Recognition of the flagellar export chaperone FliS by a minibinder

FliS is a bacterial chaperone that holds flagellin before export, and the one studied here comes from the Bacteroidota/Chlorobiota group. Its site is largely helical, with nonpolar side chains flanked by charged ones and an adjoining loop. Every structure and binding effect described here is a computational prediction, not a measurement.

Target sequence: MKNPHLKYQQQTVMNASPMKIVVKLYDLAIQASWREDDKRLREILSTLIKGLNFDYEISGQLFSLYQYCQELSRKGEYQEIRELLEPLRDAWEQAANTHPVAVGQ

Starting binder, 74 residues: QAAFFAFLSKEEAEEAAKNGDYELIRHSIRIAKLILKVLKKMLKEDDNDEEDEEDIKELMEMAEEYLKALEELQ

Predicted structure:
Amino acid sequence: MKNPHLKYQQQTVMNASPMKIVVKLYDLAIQASWREDDKRLREILSTLIKGLNFDYEISGQLFSLYQYCQELSRKGEYQEIRELLEPLRDAWEQAANTHPVAVGQ
Amino acid sequence: QAAFFAFLSKEEAEEAAKNGDYELIRHSIRIAKLILKVLKKMLKEDDNDEEDEEDIKELMEMAEEYLKALEELQ
Repeated sequence: MKNPHLKYQQQTVMNASPMKIVVKLYDLAIQASWREDDKRLREILSTLIKGLNFDYEISGQLFSLYQYCQELSRKGEYQEIRELLEPLRDAWEQAANTHPVAVGQ
Repeated sequence: QAAFFAFLSKEEAEEAAKNGDYELIRHSIRIAKLILKVLKKMLKEDDNDEEDEEDIKELMEMAEEYLKALEELQ
């Protein structure tokens, strides 16, 4: 087992779900909310919006959520943004950590 | 999976390539490149502390590896 796990980005590389990239974008957005950095927060939310695949109904709901969070950021309502994003971030992280055991054959 | 985001997993990208559906792969590449562009811009900002820089760089490495893997399927 390689032991530089602090630098071990293999868990988030292509052998891992792209959900880990989404989780990290959420982490950056949440960090920006704590720093009250409206510009960075809205840019991350725009990136999430541009990454949506609108063939799926849930993507429309996420689009509306991210737009709402952008409005909240402009109003300085950063705690409400965290209340909306943190549960989703945790859900995506849980999904990213669930690996189909038999897939890699 | 994150099908509602345009990020194909490795397995999904390999399946798309087998089916000749390279448009899905190109879309994922475009989004990975967008993420990298945004992160590079953020990294250049003067107000990053050390933790911000490390978090941004970690995500850039993740996105770069993802992009490389997708490009190998084209």

The binder's N-terminal loop pairs its backbone with target Gly51 and Asn53. Its second helix runs past target Lys50, Leu25 and Glu43, an acidic loop faces target Arg40, and its third helix stretches from target Arg35 to Ile21. Each design makes replacements in the running best, initially this starting binder, and is compared with it.

The first design is Ala6→Lys, at a loop residue whose backbone hydrogen-bonds to that of target Gly51. In this variant, the predicted interaction is preserved, and the running best stays. Lysine keeps the bond and lies against target Gly51, Leu52 and Asn53. The position probably works mainly through its backbone.

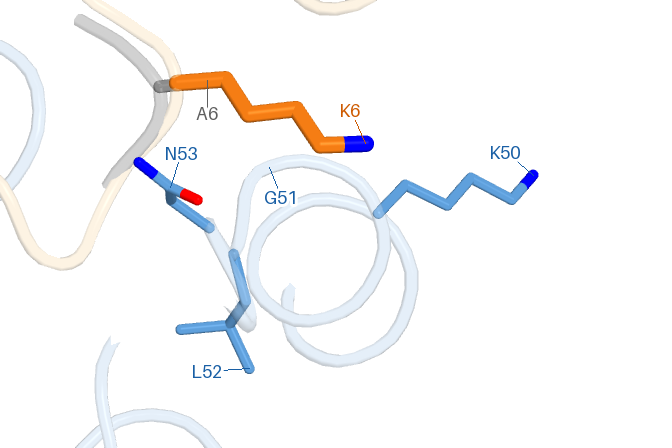
Ala6→Lys, with the old side chain gray, the new one orange, and target Lys50, Gly51, Leu52 and Asn53 blue. These views use one predicted model apiece and draw its polar contacts as dashes; the description keeps to bonds found in a majority of the models.

Ile35→Met alters a second-helix residue that rests on target Leu25. Calculations indicate that it strongly disfavors complex formation, and it is dropped. Methionine reaches target Ile21 and Thr47 as well as Leu25, but binder Val38 loses target Glu43. The longer, flexible chain may disturb how the helix sits.

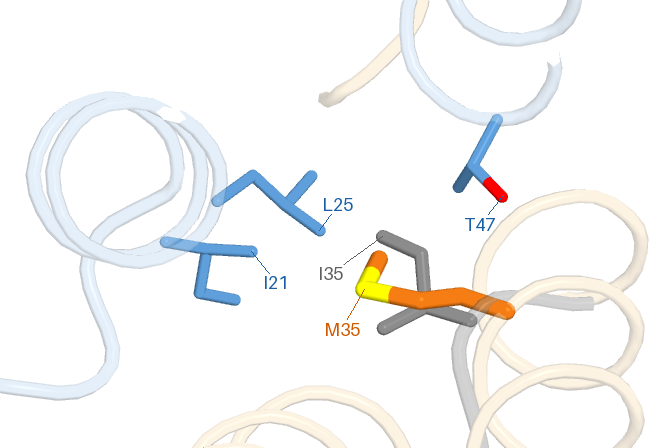
Ile35→Met beside target Ile21, Leu25 and Thr47.

Ala3→Trp enlarges a loop residue that touches target Tyr56 and bonds through its backbone to target Asn53. Predicted binding stays about where it was, and alanine remains. Tryptophan still meets Tyr56, but the hydrogen bond goes, as does some packing by binder Phe4 and Phe5. The large ring apparently brings no net gain.

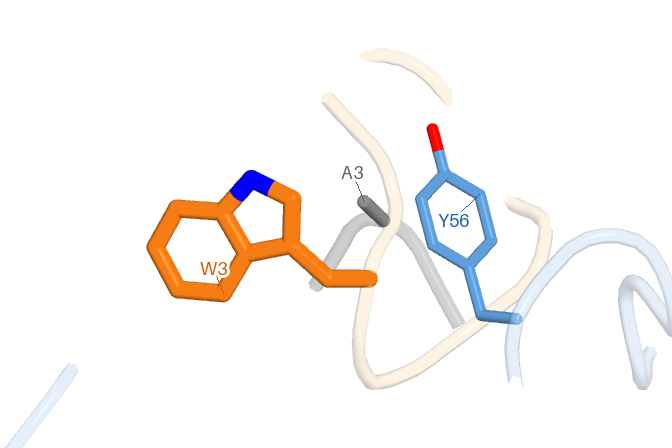
Ala3→Trp beside target Tyr56.

Gln1→Arg changes the binder's first residue, which has no lasting contact with the target. The computed verdict is neutral for binding, and the replacement is not kept. Arginine finds no steady partner either, which likely explains the indifference.

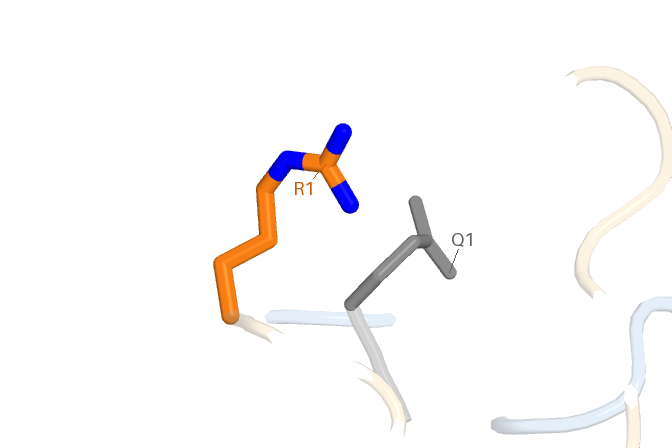
Gln1→Arg, with the old binder laid onto the new pose and no target residue near enough to draw.

Leu39→Phe acts on a second-helix residue that only grazes target Leu28. The binder is predicted to bind no differently, so leucine stays. The ring settles against target Leu25, Leu28 and Ile44, while binder Lys41 loses its salt bridge and binder Met42 part of its hold. New packing seems to be traded for old.

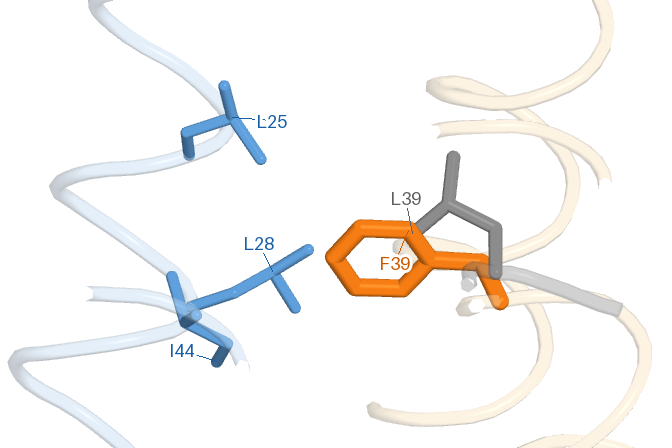
Leu39→Phe among target Leu25, Leu28 and Ile44.

Ala3→Phe returns to the alanine beside target Asn53 and Tyr56. With it swapped in, the modelled binder ends up binding much like the running best, which stands. The ring lies on target Met19 instead. Since the two aromatic replacements find different partners and neither helps, bulk here appears dispensable.

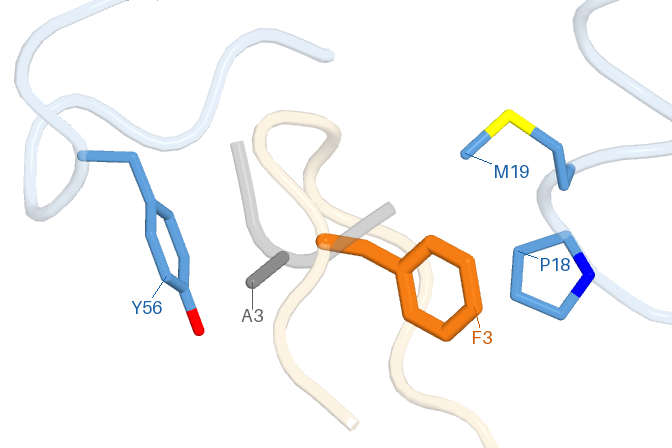
Ala3→Phe with target Pro18, Met19 and Tyr56.

Phe7→Met replaces a loop ring that lies against target Pro18, Ile21 and Val22. In this variant, the predicted interaction is strengthened, and it becomes the running best. Methionine keeps only Pro18, and the loop's contacts shift: binder Phe5 moves from target Leu52 to Gly51, and binder Ala6 meets target Asn53 as binder Ala3 loses its bond there. A slimmer, flexible chain may let the loop settle, though the contacts alone do not explain the gain.

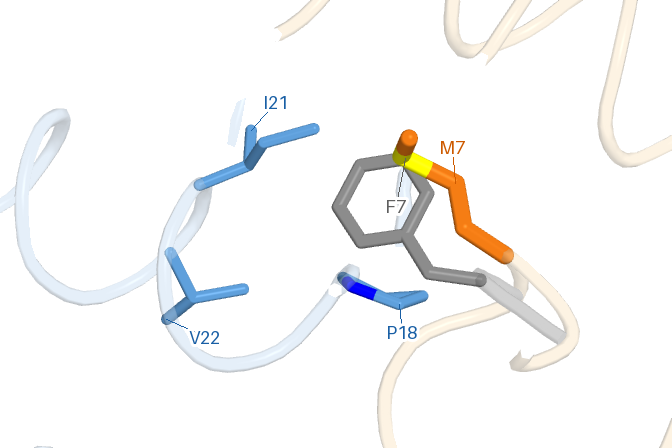
Phe7→Met near target Pro18, Ile21 and Val22.

Ile35→Leu puts an isomer in place of the residue resting on target Leu25. Calculations indicate that it strongly disfavors complex formation, and isoleucine is retained. Leucine touches the same partner, so the contacts offer no explanation. Given the methionine result, the position may need isoleucine's shape, branched close to the backbone.

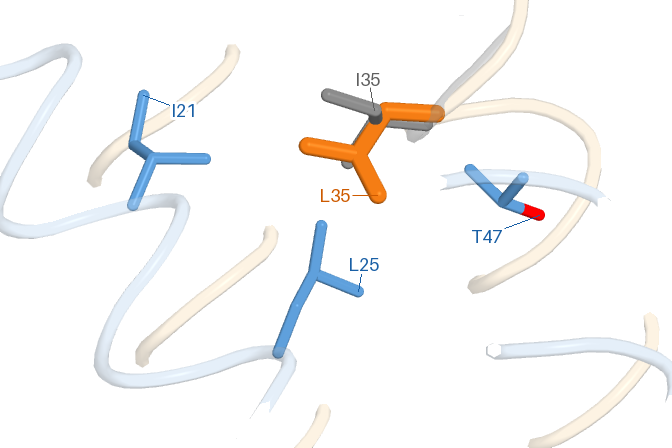
Ile35→Leu beside target Ile21, Leu25 and Thr47.

Met7→Tyr puts a ring where the newly adopted methionine touches target Pro18. Predicted binding gets much worse, and methionine stays. Tyrosine adds target Val22, but binder Phe5 and Ala6 lose their recently gained packing on target Gly51 and Asn53. Both rings fare worse than methionine, suggesting that rigid bulk suits this spot poorly.

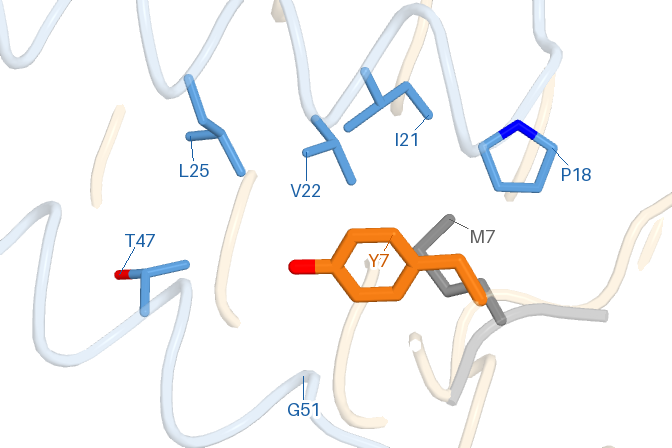
Met7→Tyr with target Pro18, Ile21, Val22, Leu25, Thr47 and Gly51.

Ala2→Ser + Glu45→Leu + Glu65→Pro spans the binder. Ala2 brushes target Met19, loop residue Glu45 pairs with target Arg40 near the acidic Asp37 and Glu43, and Glu65 in the third helix skims target Met14 and Ala16. The computed verdict is strongly destabilizing for binding, and all are discarded. Serine makes only glancing contact, and leucine and proline make nothing steady. The lost salt bridge or a proline-distorted helix could be responsible, but their effects cannot be separated.

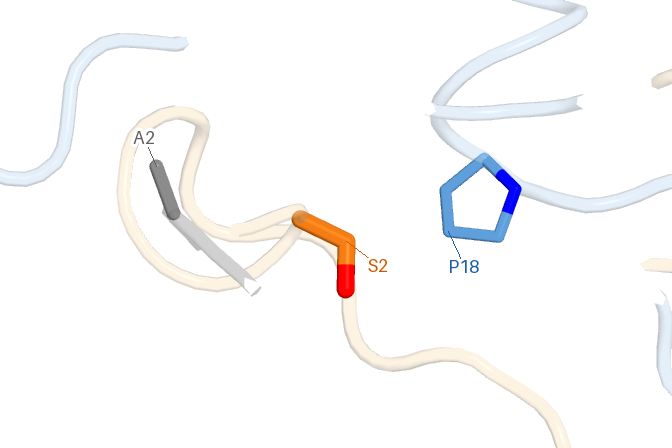
Ala2→Ser near target Pro18, with the old binder laid onto the new pose.

Asp52→Glu lengthens a third-helix residue that forms a salt bridge with target Arg35. The binder is expected to bind no differently, and the running best is unchanged. Glutamate keeps the bridge and lies along target Gln31 and Arg35, while binder Asp49 loses its own bridge to that arginine. Gain and loss may cancel.

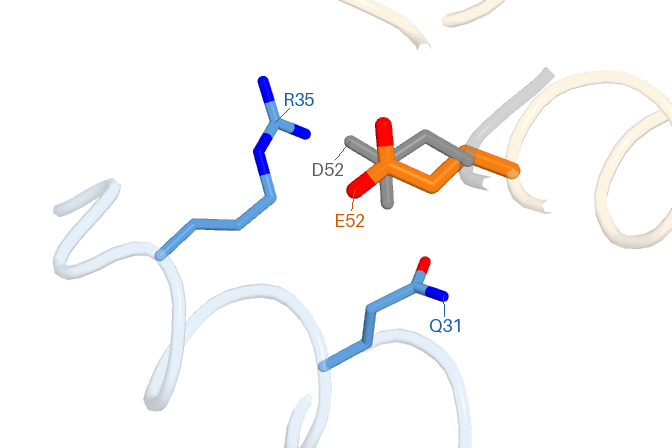
Asp52→Glu facing target Gln31 and Arg35.

Met62→Asn changes a third-helix residue nestled against target Lys20, Ile21 and Lys24. The swap gives a weaker predicted binder and is set aside. Asparagine only grazes Ile21 and Lys24. It is probably too short and polar to cover the isoleucine and the hydrocarbon stems of the lysines.

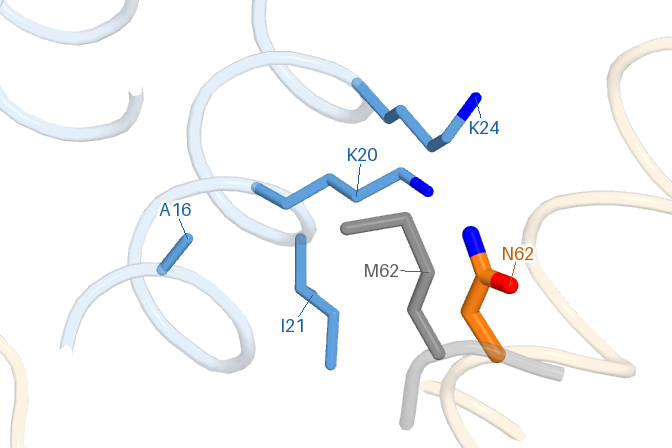
Met62→Asn with target Ala16, Lys20, Ile21 and Lys24.

In Ala6→Lys + Lys41→Arg + Asp52→Glu, the original alanine contacts target Gly51 and Asn53, the second-helix lysine pairs with target Glu43, and the aspartate pairs with target Arg35. The predicted interaction is preserved, and the set is not adopted. Binder Lys6 hydrogen-bonds to target Tyr56, Arg41 keeps the bridge to target Glu43, and Glu52 reaches target Arg35 and Arg40. Arg40 also exchanges binder Glu45 for Asp46, so the charge pairs may be rearranged to little net effect.

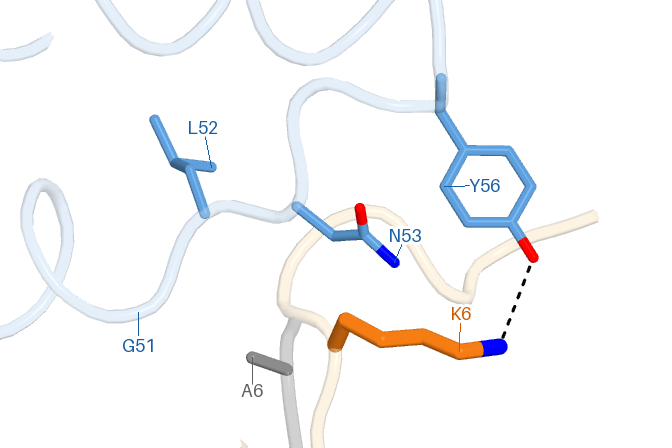
Ala6→Lys beside target Gly51, Leu52, Asn53 and Tyr56.

Lys41→Arg + Asp52→Glu + Asp55→Thr alters the same partners of target Glu43 and Arg35, along with a third-helix aspartate that hydrogen-bonds to target Gln31. Calculations indicate that the combination favors complex formation, and it becomes the running best. Binder Arg41 and Glu52 bridge as in the previous design. Thr55 keeps the hydrogen bond and also rests on target Leu28, as binder Ile56 now does. Threonine's hydroxyl and methyl plausibly suit this border between polar and nonpolar surface, but it is not tested alone, so the gain belongs to the set.

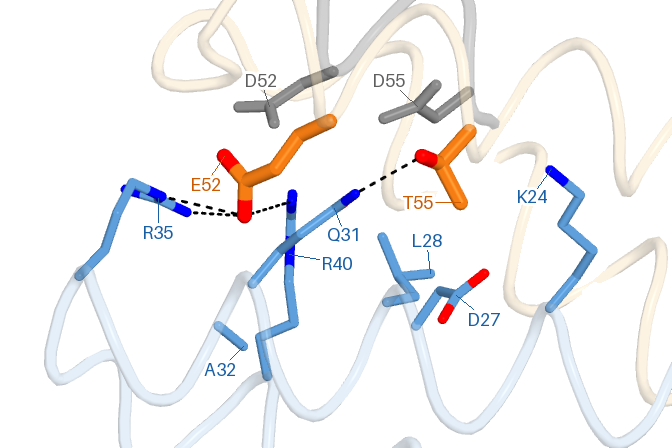
Asp52→Glu and Asp55→Thr with target residues including Leu28, Gln31, Arg35 and Arg40.

Met42→Trp enlarges a second-helix residue lying against target Arg40, Glu43 and Ile44. Modelled binding stays where it was, and methionine is kept. Tryptophan reaches target Leu28 and hydrogen-bonds to Glu43, but binder Ile56 loses its contact with Leu28. The ring seems to take over surface that was already covered.

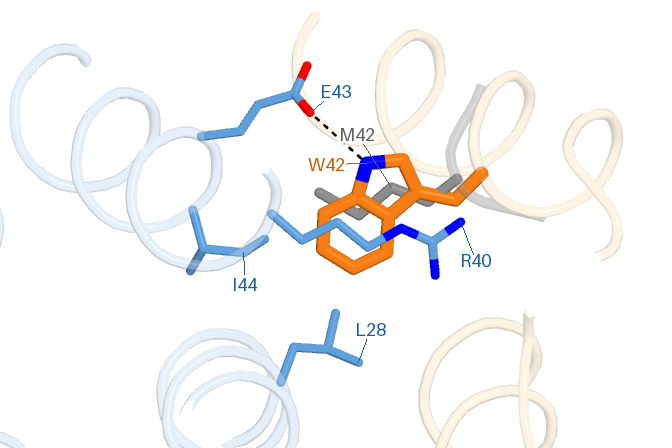
Met42→Trp among target Leu28, Arg40, Glu43 and Ile44.

Phe4→Lys replaces a loop residue whose ring sits among target Met19, Ile58, Leu62 and Trp92, and whose backbone bonds to target Asn53 and Ser59. The predicted verdict is strongly destabilizing for binding, and phenylalanine stays. Lysine gives up all of these and touches only target Tyr56. A charged group is presumably unwelcome in this nonpolar pocket.

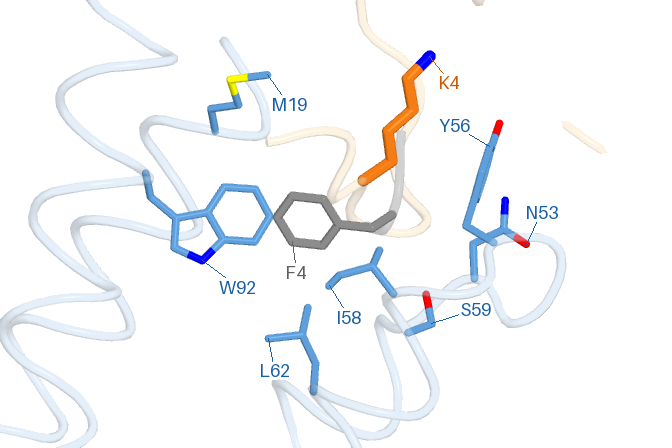
Phe4→Lys with target Met19, Asn53, Tyr56, Ile58, Ser59, Leu62 and Trp92.

Phe5→Ser removes the neighboring ring, which rests on target Val22 and Gly51. The binder is computed to bind no differently, and the running best holds. Serine makes only faint contact, and binder Phe4 loses its backbone bonds, while binder Ala3 gains one to target Ser59. The loop may compensate by shifting, but the contacts do not fully explain the tolerance.

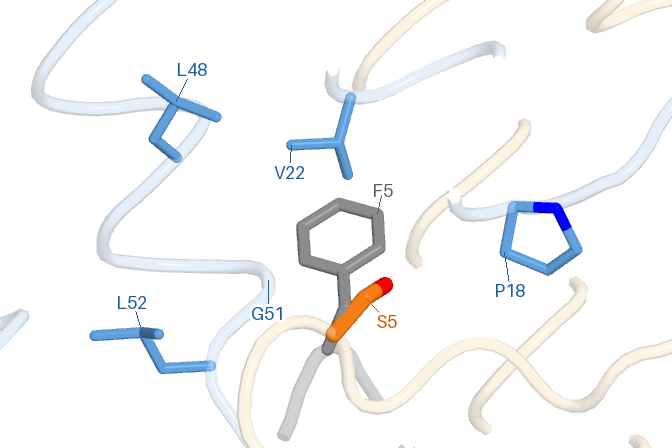
Phe5→Ser near target Pro18, Val22, Leu48, Gly51 and Leu52.

In Phe5→Tyr + Ala6→Lys + Ile35→Leu, the old loop residues touch target Val22, Gly51 and Asn53, and the isoleucine now only skims target Ile21, Leu25 and Thr47. With these swapped in, the design ends up a weaker predicted binder and is dropped. Tyrosine makes little contact, lysine lies along target Gly51 to Asn53, and leucine meets Leu25. Leucine is the likeliest cause, given its earlier result alone, though the others may contribute.

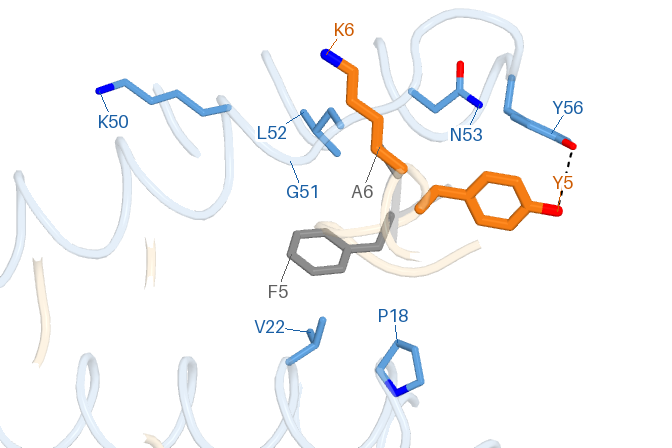
Phe5→Tyr and Ala6→Lys with target residues including Val22, Gly51, Leu52 and Asn53.

Ala6→Ser adds a hydroxyl to the residue that bonds to target Gly51 and touches target Asn53. In this variant, the predicted interaction is preserved, and alanine remains. Serine keeps the backbone pairing and adds hydrogen bonds to the backbone of target Gly51 and Leu52. These may only repay the cost of taking the hydroxyl out of water.

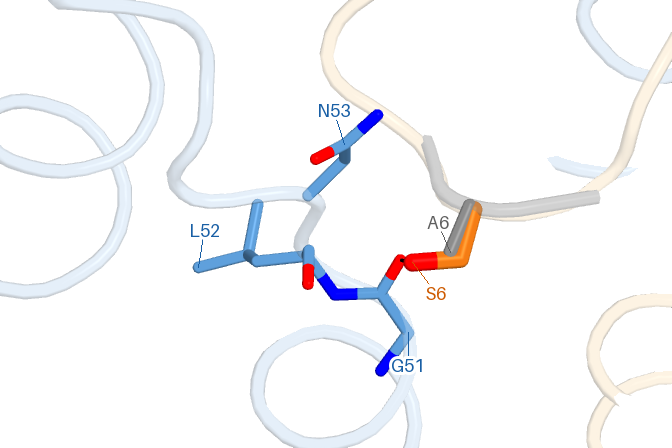
Ala6→Ser beside target Gly51, Leu52 and Asn53.

The best design overall carries Phe7→Met + Lys41→Arg + Asp52→Glu + Asp55→Thr. It is predicted to bind far better than the starting binder, and its interface is modelled with confidence.

Final sequence: QAAFFAMLSKEEAEEAAKNGDYELIRHSIRIAKLILKVLKRMLKEDDNDEEEEETIKELMEMAEEYLKALEELQ

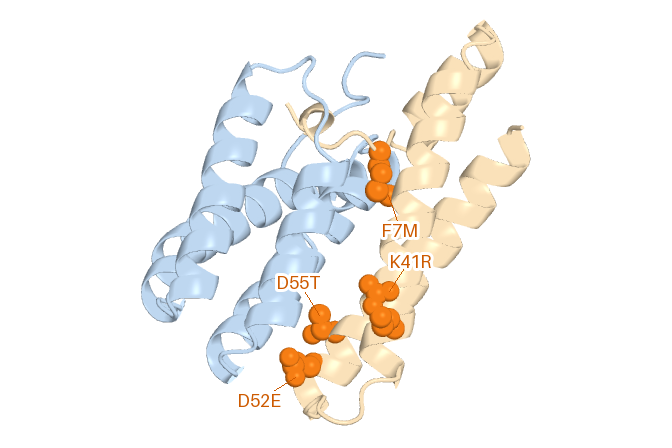
The final complex, with the target pale blue, the binder pale orange and the side chains that differ from the start as orange spheres.

The predictions favor a binder whose N-terminal loop places Phe4 in the pocket formed by target Met19, Ile58, Leu62 and Trp92, and pairs its backbone with target Gly51 and Asn53. At binder position 7, beside target Pro18, they prefer flexible methionine to either ring tried. In the binder's helices they favor isoleucine at 35, near target Leu25, and a long nonpolar chain such as methionine at 62, over target Ile21. Toward the charged end of the site, they favor binder Arg41, Glu52 and Thr55 together: a base for target Glu43, a long acid for target Arg35 and Arg40, and a small, partly polar residue for target Gln31 and Leu28.

They argue against lysine at binder position 4, tyrosine at 7, leucine or methionine at 35, asparagine at 62, and the combination that removes the acid at 45 while putting proline in the third helix. Binder positions 1, 3, 5, 6, 39 and 42 tolerate the single replacements tried without a predicted gain. On this target, the fit of a side chain appears to matter more than how much surface it touches.